Researcher: The target is a PorV/PorQ family protein from Bacteroidota, and the binder is a 76-residue minibinder.
Target sequence: MKKTFLILSVLASQVAFSQTARKYSNEFLNIGADARSFAMGNAVVANIGNANAAYWNPAGLTEITYDWEASAMHAEYFQSIAKFDYAAVAIPLRESNSTIAFSLMRFGVDDILNTTELIDNQGNINYDKISKFSTADYALTMSYAGNVFNNKNIQFGANAKLVYRHIGKFAQGFGFGIDLGLQYRTDNKMYFGLMARDITTTFNAWSINKEKVKEISVDEPSNEGGPTILNDLPGENIELTMPKLQFGIGKRFDFNDRWSLLGEVDMNIEFQQTNAAISGKGFSISPQVGMELGYEDMVFVRGGLNNLQKIEQFDGKQKTQIQPNVGVGFKYKGISIDYALTNFGDSGLGLYSNIFSVRFEMDKWR
Starting binder sequence: EEEDDDDEEDLEFALLLAIIYFIIEYVIYTYFAYRKNGKDGNSAEVIIEVFKNFLKQLKKFSKVVKVYKKLQKKKE

Co-folded model of the target and the binder:
Amino acid sequence: MKKTFLILSVLASQVAFSQTARKYSNEFLNIGADARSFAMGNAVVANIGNANAAYWNPAGLTEITYDWEASAMHAEYFQSIAKFDYAAVAIPLRESNSTIAFSLMRFGVDDILNTTELIDNQGNINYDKISKFSTADYALTMSYAGNVFNNKNIQFGANAKLVYRHIGKFAQGFGFGIDLGLQYRTDNKMYFGLMARDITTTFNAWSINKEKVKEISVDEPSNEGGPTILNDLPGENIELTMPKLQFGIGKRFDFNDRWSLLGEVDMNIEFQQTNAAISGKGFSISPQVGMELGYEDMVFVRGGLNNLQKIEQFDGKQKTQIQPNVGVGFKYKGISIDYALTNFGDSGLGLYSNIFSVRFEMDKWR
Amino acid sequence: EEEDDDDEEDLEFALLLAIIYFIIEYVIYTYFAYRKNGKDGNSAEVIIEVFKNFLKQLKKFSKVVKVYKKLQKKKE
């Protein structure tokens, strides 16, 4: 009993001093984008060829043949506690055989109770000091893509990402990062993709409002109803994000003149220990697979498997899990509506959400 | 005519492998820069080192692109 209490106290102090940097390492950038991709278990690095390629692999932006394409998605996670928004626009520059894109990603939590002033320095409770605040993470991405050396089969893409994050009025962070992507498409519809995320790291430089933080009482308020925001605040420092490699191989089959089948297998390589089933001290490998069955390129049924990971159970044993995903899609006259039943990022919580996304493929109209 | 096509495909494949090698090598470089300085909390030094090296590698790669373009023009 006393040894267990001492161990928990040491672990709690370690969280208070160091773990905030890990919690704020730009993990919102890893959530993903669009319902089609979620339904396919995120196995799209090789086959993606619409405006959402700005997220998955910017090399895929070269496959857009319309004058412009726009995409949008809104998702709510954890019973609407967390909200995720993604929007992209892609514009082919036909004179240079290139494509540019702009995309915005937002992840946020609203209406968090601020109880930092609930108990004054003398231990009196002052209920008039309860207030509300919000957190939000933003990423603005500028994307460029083109054919490598005017070769129609080899595409290159790059992202420049600006990151802004805030935790109420207590903290904010600014960051920048670069991604590089490649796609290779053969004439027989084999697809190859390589995506290097955060190749220069995506840093985040935090600034803390020390006056707001200093108002914490000497005795911390009770947090039995949930963690306080002050235990999750970053230190004033520059956080770094480890680069990530994603490799994919896909194949499209057309049969019966009306049906198509697309399959892809991806490997995600991280250079850190994670809860992935294949993980060591300096690396993790996460396979994922997706399939899409299409009818006349108008109706789609999708499925995928990802998040092959080990979950520690209450008895200390580890159980290997994999996440199934499913979805459907409809495309008519340049408007696509996609649906997915999927999980929030790589959290391992097993909580599923209904995700809808829309895309518009537009020529210049009169 | 078919030999010209085979030579062009070999050049394209070699350049694709060079791009992949550059990307993977740079990812590994960034990992070791992070590991080297992350223990000491020197994140600003990691950022400066990584971006300086990125610019140097882009300059090296631009020379490879120039060589490729010259070789492609000679086949025309």

Modeller: Structures and effects here are computed, not measured: each effect comes from comparing the interface scores a structure prediction model gives to the designs.

Researcher: The starting design is the reference for now. The first candidate is E12L + Y68S. Glu12, on helix 1, hydrogen-bonds to the target's Asn151, and Tyr68, on helix 2, lies against the target's Phe149. Does this candidate bind the target more tightly or more loosely than the reference?

Modeller: Much more loosely, by the prediction, so the reference stands. The model doesn't settle on a placement for the variant, so there are no new contacts to read. A likely reason is that Leu12 cannot hydrogen-bond through its side chain to polar Asn151, while small Ser68 offers Phe149 no aromatic surface. The two substitutions come together, so the blame can't be divided.

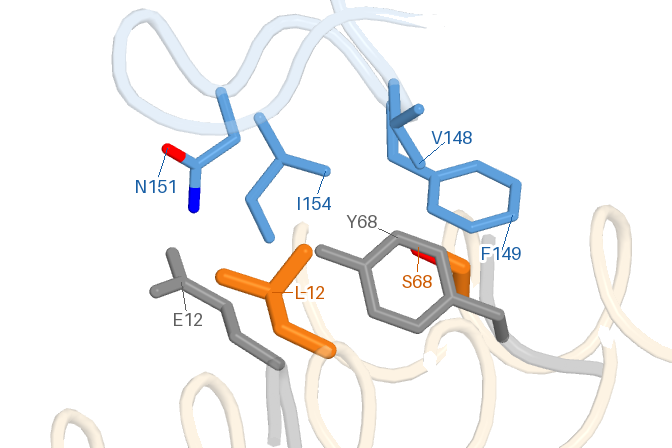
E12L + Y68S laid onto the earlier design's pose, with the old side chains in gray, the new ones in orange and the target's Val148, Phe149, Asn151 and Ile154 in blue. In every panel, a dashed line is a polar contact in that particular model; some don't hold up in repeat predictions, and the text doesn't count them.

Researcher: Next is L16A + I23L, both on helix 1. Leu16 touches the target's Ile154 and Leu182, and Ile23 touches its Leu194. Could this pair cost the binder some of its grip on the target?

Modeller: Yes, the predicted grip loosens a great deal, and the reference is unchanged. Again the model finds no dependable pose. Ala16 is much smaller than leucine and probably leaves the target's greasy strand residues poorly covered. I23L keeps the size and the oiliness, so its share is harder to judge.

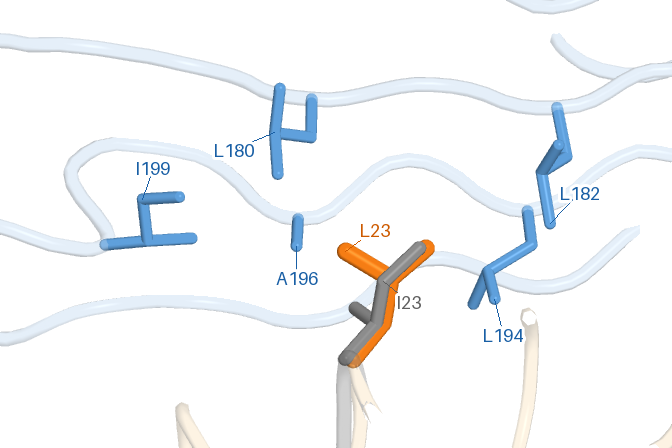
I23L beside the target's Leu180, Leu182, Leu194, Ala196 and Ile199.

Researcher: Now V65F + Y68I, near the far end of helix 2. Val65 has no steady contact with the target, while Tyr68 lies on Phe149. What is the impact on binding strength?

Modeller: Predicted binding strength decreases, though less drastically than for the first two candidates. The reference stays. Phe65 now covers the target's Phe149, but Ile68 no longer reaches it, so one contact replaces another. Further along helix 2, Phe51 also loses the target's Phe203. The likely reading is that an aromatic at 65 doesn't make up for losing the one at 68.

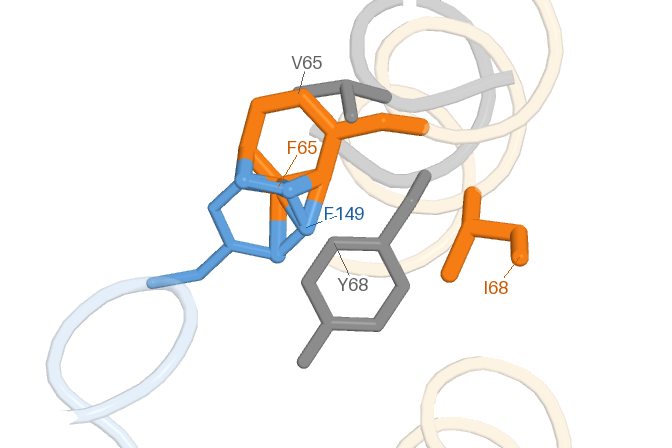
V65F + Y68I at the target's Phe149, with the old binder laid onto the new pose.

Researcher: The next candidate is V46M + V50Q, in the first half of helix 2. Val46 sits on the target's Leu240 and Val50 on its Thr200. Is the pair tolerated without loss of affinity?

Modeller: No, much of the predicted affinity is lost, and the reference is kept. With no reliable pose, the new contacts are unknown. One plausible cause is Gln50, whose polar amide replaces a compact oily side chain and may be left without a good partner. Met46 stays hydrophobic but is longer, and it could contribute too.

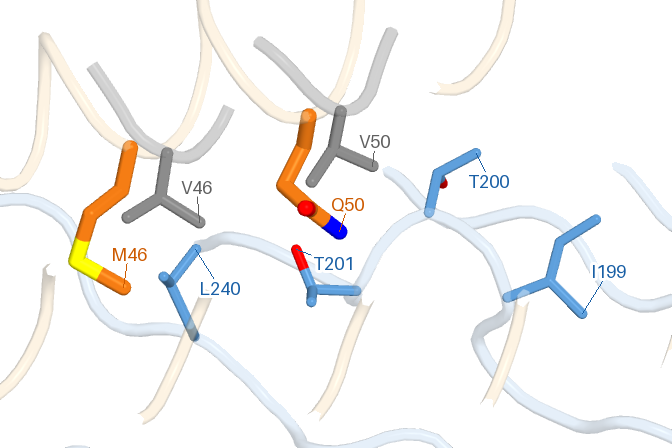
V46M + V50Q beside the target's Ile199, Thr200, Thr201 and Leu240.

Researcher: Then I23F + V65D. Ile23 touches the target's Leu194, and Val65 has no steady contact. Would one anticipate this variant to bind less well than the reference?

Modeller: Yes, far weaker binding is anticipated, so nothing carries forward. The pose is too uncertain to show what either new side chain does. Phe23 is bulkier than isoleucine and may not fit its place, and Asp65 puts a charge close to the oily Phe149. Either could matter, and this pair can't separate them.

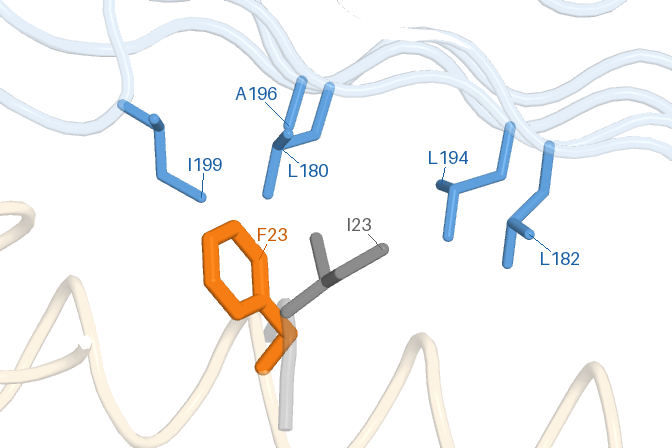
I23F laid onto the earlier design's pose, beside the target's Leu180, Leu182, Leu194, Ala196 and Ile199.

Researcher: The next candidate is I19M + Y26Q, both on helix 1. Ile19 touches the target's Leu182, and Tyr26 lies against its Ile199 and Thr200. Does it bind more tightly or more loosely than the reference?

Modeller: Much more tightly, as predicted, and it becomes the new reference, with Met19 and Gln26 carried forward. Met19 keeps Leu182 and adds the target's Val148 and Phe156. Gln26 keeps Ile199 but gives up Thr200, and Phe51 loses Phe203. The longer, flexible methionine probably covers more of the oily surface, though Y26Q may also help, since the two aren't tested apart.

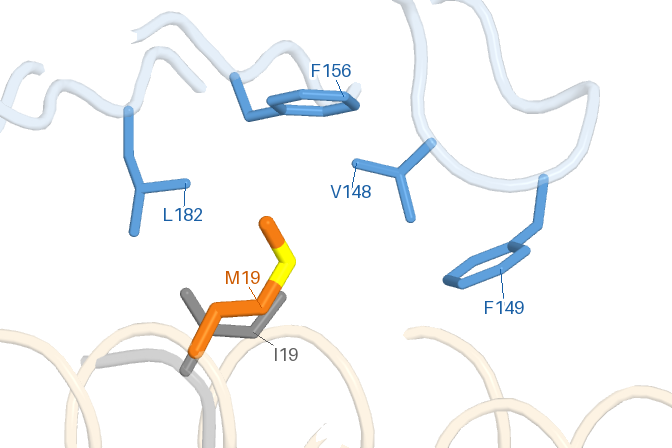
I19M beside the target's Val148, Phe149, Phe156 and Leu182.

Researcher: Against that new reference, take F22S + F54M. Phe22, on helix 1, touches the target's Leu180. Phe54, on helix 2, touches Ile178, Leu180 and Thr200. Could this cost the binder some of its grip?

Modeller: No, the predicted grip stays about as before, and the reference isn't replaced. Ser22 touches nothing steadily, and Met54 keeps Ile178 and Thr200 but drops Leu180. Elsewhere, Gln26 gains a hydrogen bond to the backbone of the target's Ile199, and Asn37 reaches Leu240. Those gains may offset the lost Leu180 contacts.

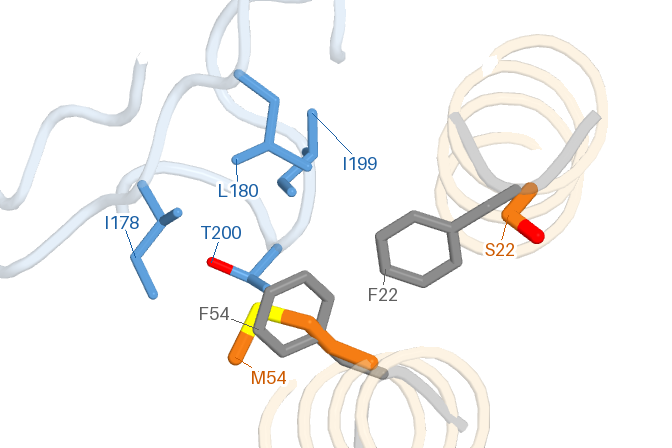
F22S + F54M beside the target's Ile178, Leu180, Ile199 and Thr200.

Researcher: Now G38S + I47K. Gly38, in the loop between the helices, only grazes the target's Leu240. Ile47, on helix 2, sits on Phe203 and Leu240. What happens to binding strength?

Modeller: Predicted binding strength falls sharply, and the reference remains. The contact list alone wouldn't suggest that: Lys47 still touches Phe203 and Leu240, and it adds hydrogen bonds to Thr200 and to the backbone of Phe176, Thr200 and Thr201. Ser38 has no steady contact. The likely cost is a positive charge drawn out of water into a largely oily patch, which the new hydrogen bonds don't seem to repay.

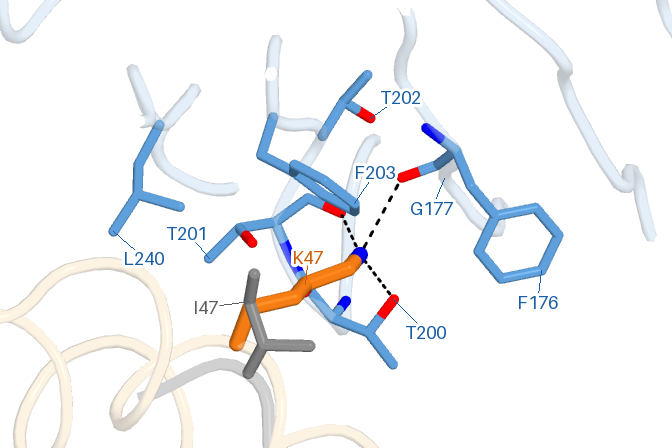
I47K beside the target's Phe176, Gly177, Thr200, Thr201, Thr202, Phe203 and Leu240.

Researcher: The same lysine appears with a different partner in Y31W + I47K. Tyr31, on helix 1, touches the target's Met242 and Phe271, and Ile47 is on Phe203 and Leu240 as before. Is this pair tolerated without loss of affinity?

Modeller: No, the predicted loss of affinity is large, and the reference holds. Trp31 keeps both of its contacts and adds the target's Gly282. Lys47 keeps Phe203 and Leu240, this time without the hydrogen bonds. Thr30 loses Thr200, and Phe51 loses Phe176. Since I47K is the substitution shared by both failing pairs, its buried charge is the leading suspect, though neither pair tests it alone.

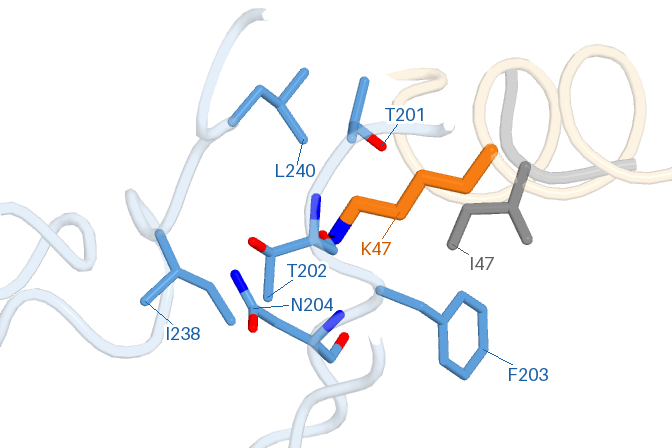
I47K beside the target's Thr201, Thr202, Phe203, Asn204, Ile238 and Leu240.

Researcher: Next is I23F + V46H. In the current reference, Ile23 touches the target's Leu180, Leu182 and Leu194, and Val46 touches Leu240. Would one anticipate weaker binding than the reference?

Modeller: Yes, weaker binding is anticipated, and the reference stays. Phe23 keeps those three leucines and adds Gly181 and Ala196, while His46 keeps Leu240 and gains a hydrogen bond to Thr201. Against that, Glu12 loses its hydrogen bond to Asn151, and Thr30 loses Ile199 and Thr200. Perhaps the bulkier Phe23 shifts helix 1 slightly, but polar His46 on Leu240 could also be at fault.

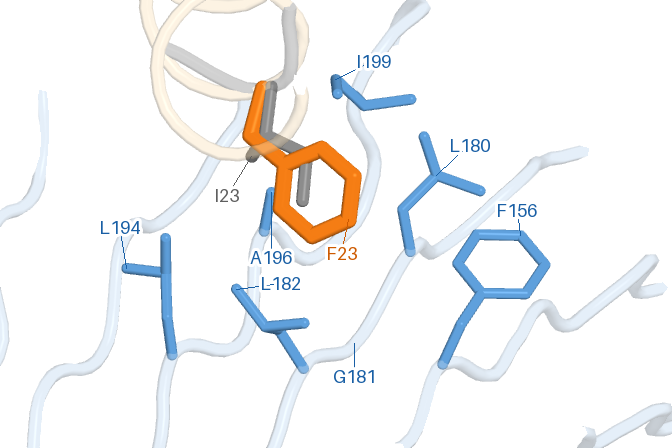
I23F beside the target's Phe156, Leu180, Gly181, Leu182, Leu194, Ala196 and Ile199.

Researcher: The next candidate is F22H + V65R. Phe22 touches the target's Leu180, and Val65 now rests on Phe149. Does it bind more tightly or more loosely?

Modeller: Neither; it is predicted to bind about as well, so the reference is kept. His22 has no steady contact, while Arg65 still lies along Phe149, and Phe61 joins it there. The long arginine can probably cover the ring with its carbon chain and keep its charge near water.

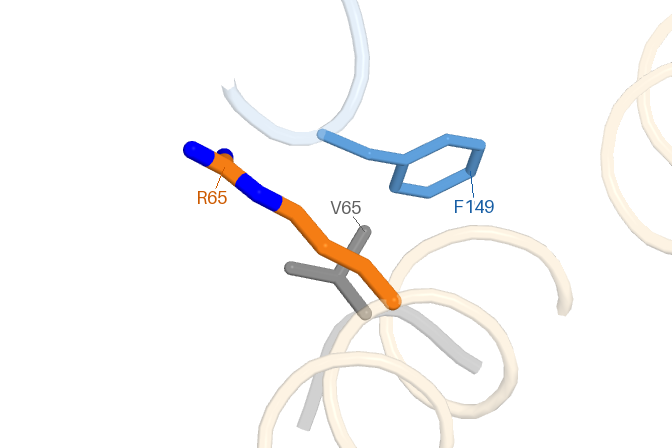
V65R beside the target's Phe149.

Researcher: Now E12D + Q72R. Glu12 hydrogen-bonds to the target's Asn151 and rests against it. Gln72, near the end of helix 2, touches nothing steadily. Could the pair cost the binder some of its grip?

Modeller: No, the predicted grip tightens, and this candidate becomes the reference, carrying Asp12 and Arg72 along with Met19 and Gln26. Asp12 keeps the hydrogen bond to Asn151, as its retained acid group would allow. Arg72 makes no steady contact. Ile23 gains Ile199 and Lys69 gains Phe149, but these small changes don't clearly explain the improvement.

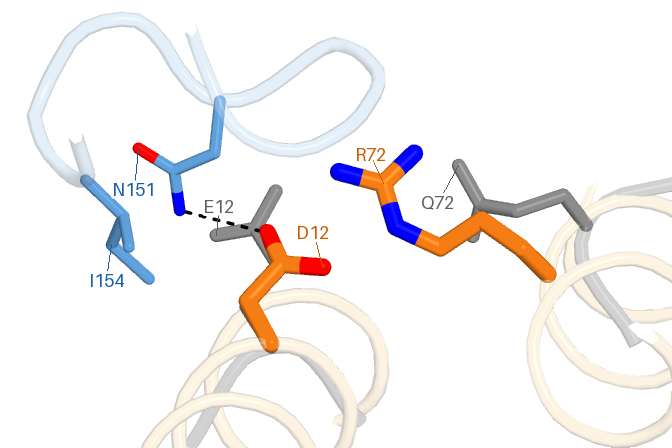
E12D + Q72R beside the target's Asn151 and Ile154.

Researcher: Then E9H + K75I, one near the start of helix 1 and the other near the end of helix 2. Neither Glu9 nor Lys75 has a steady contact with the target. What is the impact on binding strength?

Modeller: Predicted binding strength is essentially unaffected, and the reference stays. His9 and Ile75 don't touch the target steadily either, which fits the lack of effect.

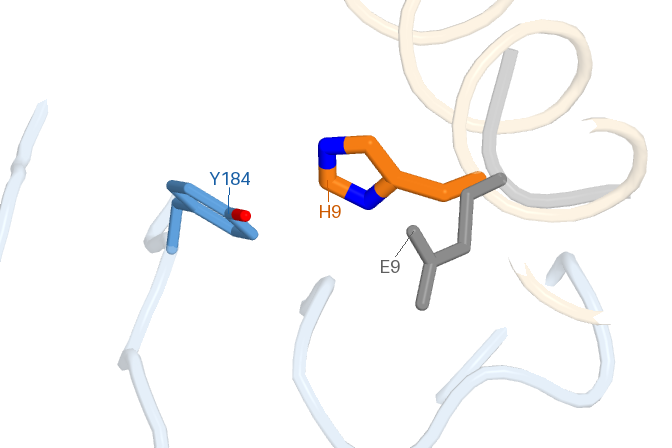
E9H beside the target's Tyr184.

Researcher: Which design is the best overall, then?

Modeller: The one carrying I19M, Y26Q, E12D and Q72R, which is predicted to bind far better than the starting design.
Final binder sequence: EEEDDDDEEDLDFALLLAMIYFIIEQVIYTYFAYRKNGKDGNSAEVIIEVFKNFLKQLKKFSKVVKVYKKLRKKKE

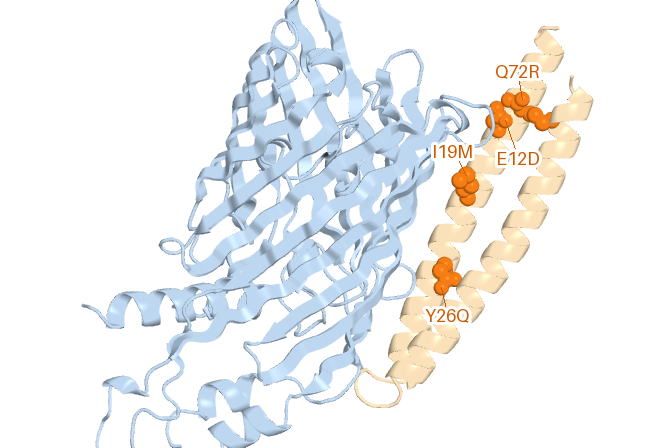
The whole final complex, with the target in pale blue, the binder in pale orange and the side chains that differ from the start as orange spheres.

Researcher: What does this target want from a binder?

Modeller: The predictions favor two helices that lay an oily face over the target's strands. On helix 1, Leu16, Met19 and Ile23 cover Ile154, Val148, Phe156 and the leucines at 180, 182 and 194. Position 19 seems to suit a long, flexible hydrophobic side chain. Position 23 is best left as isoleucine, since both leucine and phenylalanine appear only in weaker candidates, though always with a partner substitution. Position 12 suits an acid that can hydrogen-bond to Asn151, and Gln26 is acceptable beside Ile199.

On helix 2, Val46, Ile47 and Val50 face Leu240, Phe203 and Thr200, and compact hydrophobic side chains look safest there. Above all, avoid lysine at 47. Tyr68 is worth keeping against Phe149, as both candidates that replace it are predicted to be weaker. Positions 22, 54 and 65 have more freedom: serine or histidine at 22, methionine at 54 and arginine at 65 all appear in candidates that hold level. Aspartate at 65 remains doubtful, because it was tried only alongside I23F.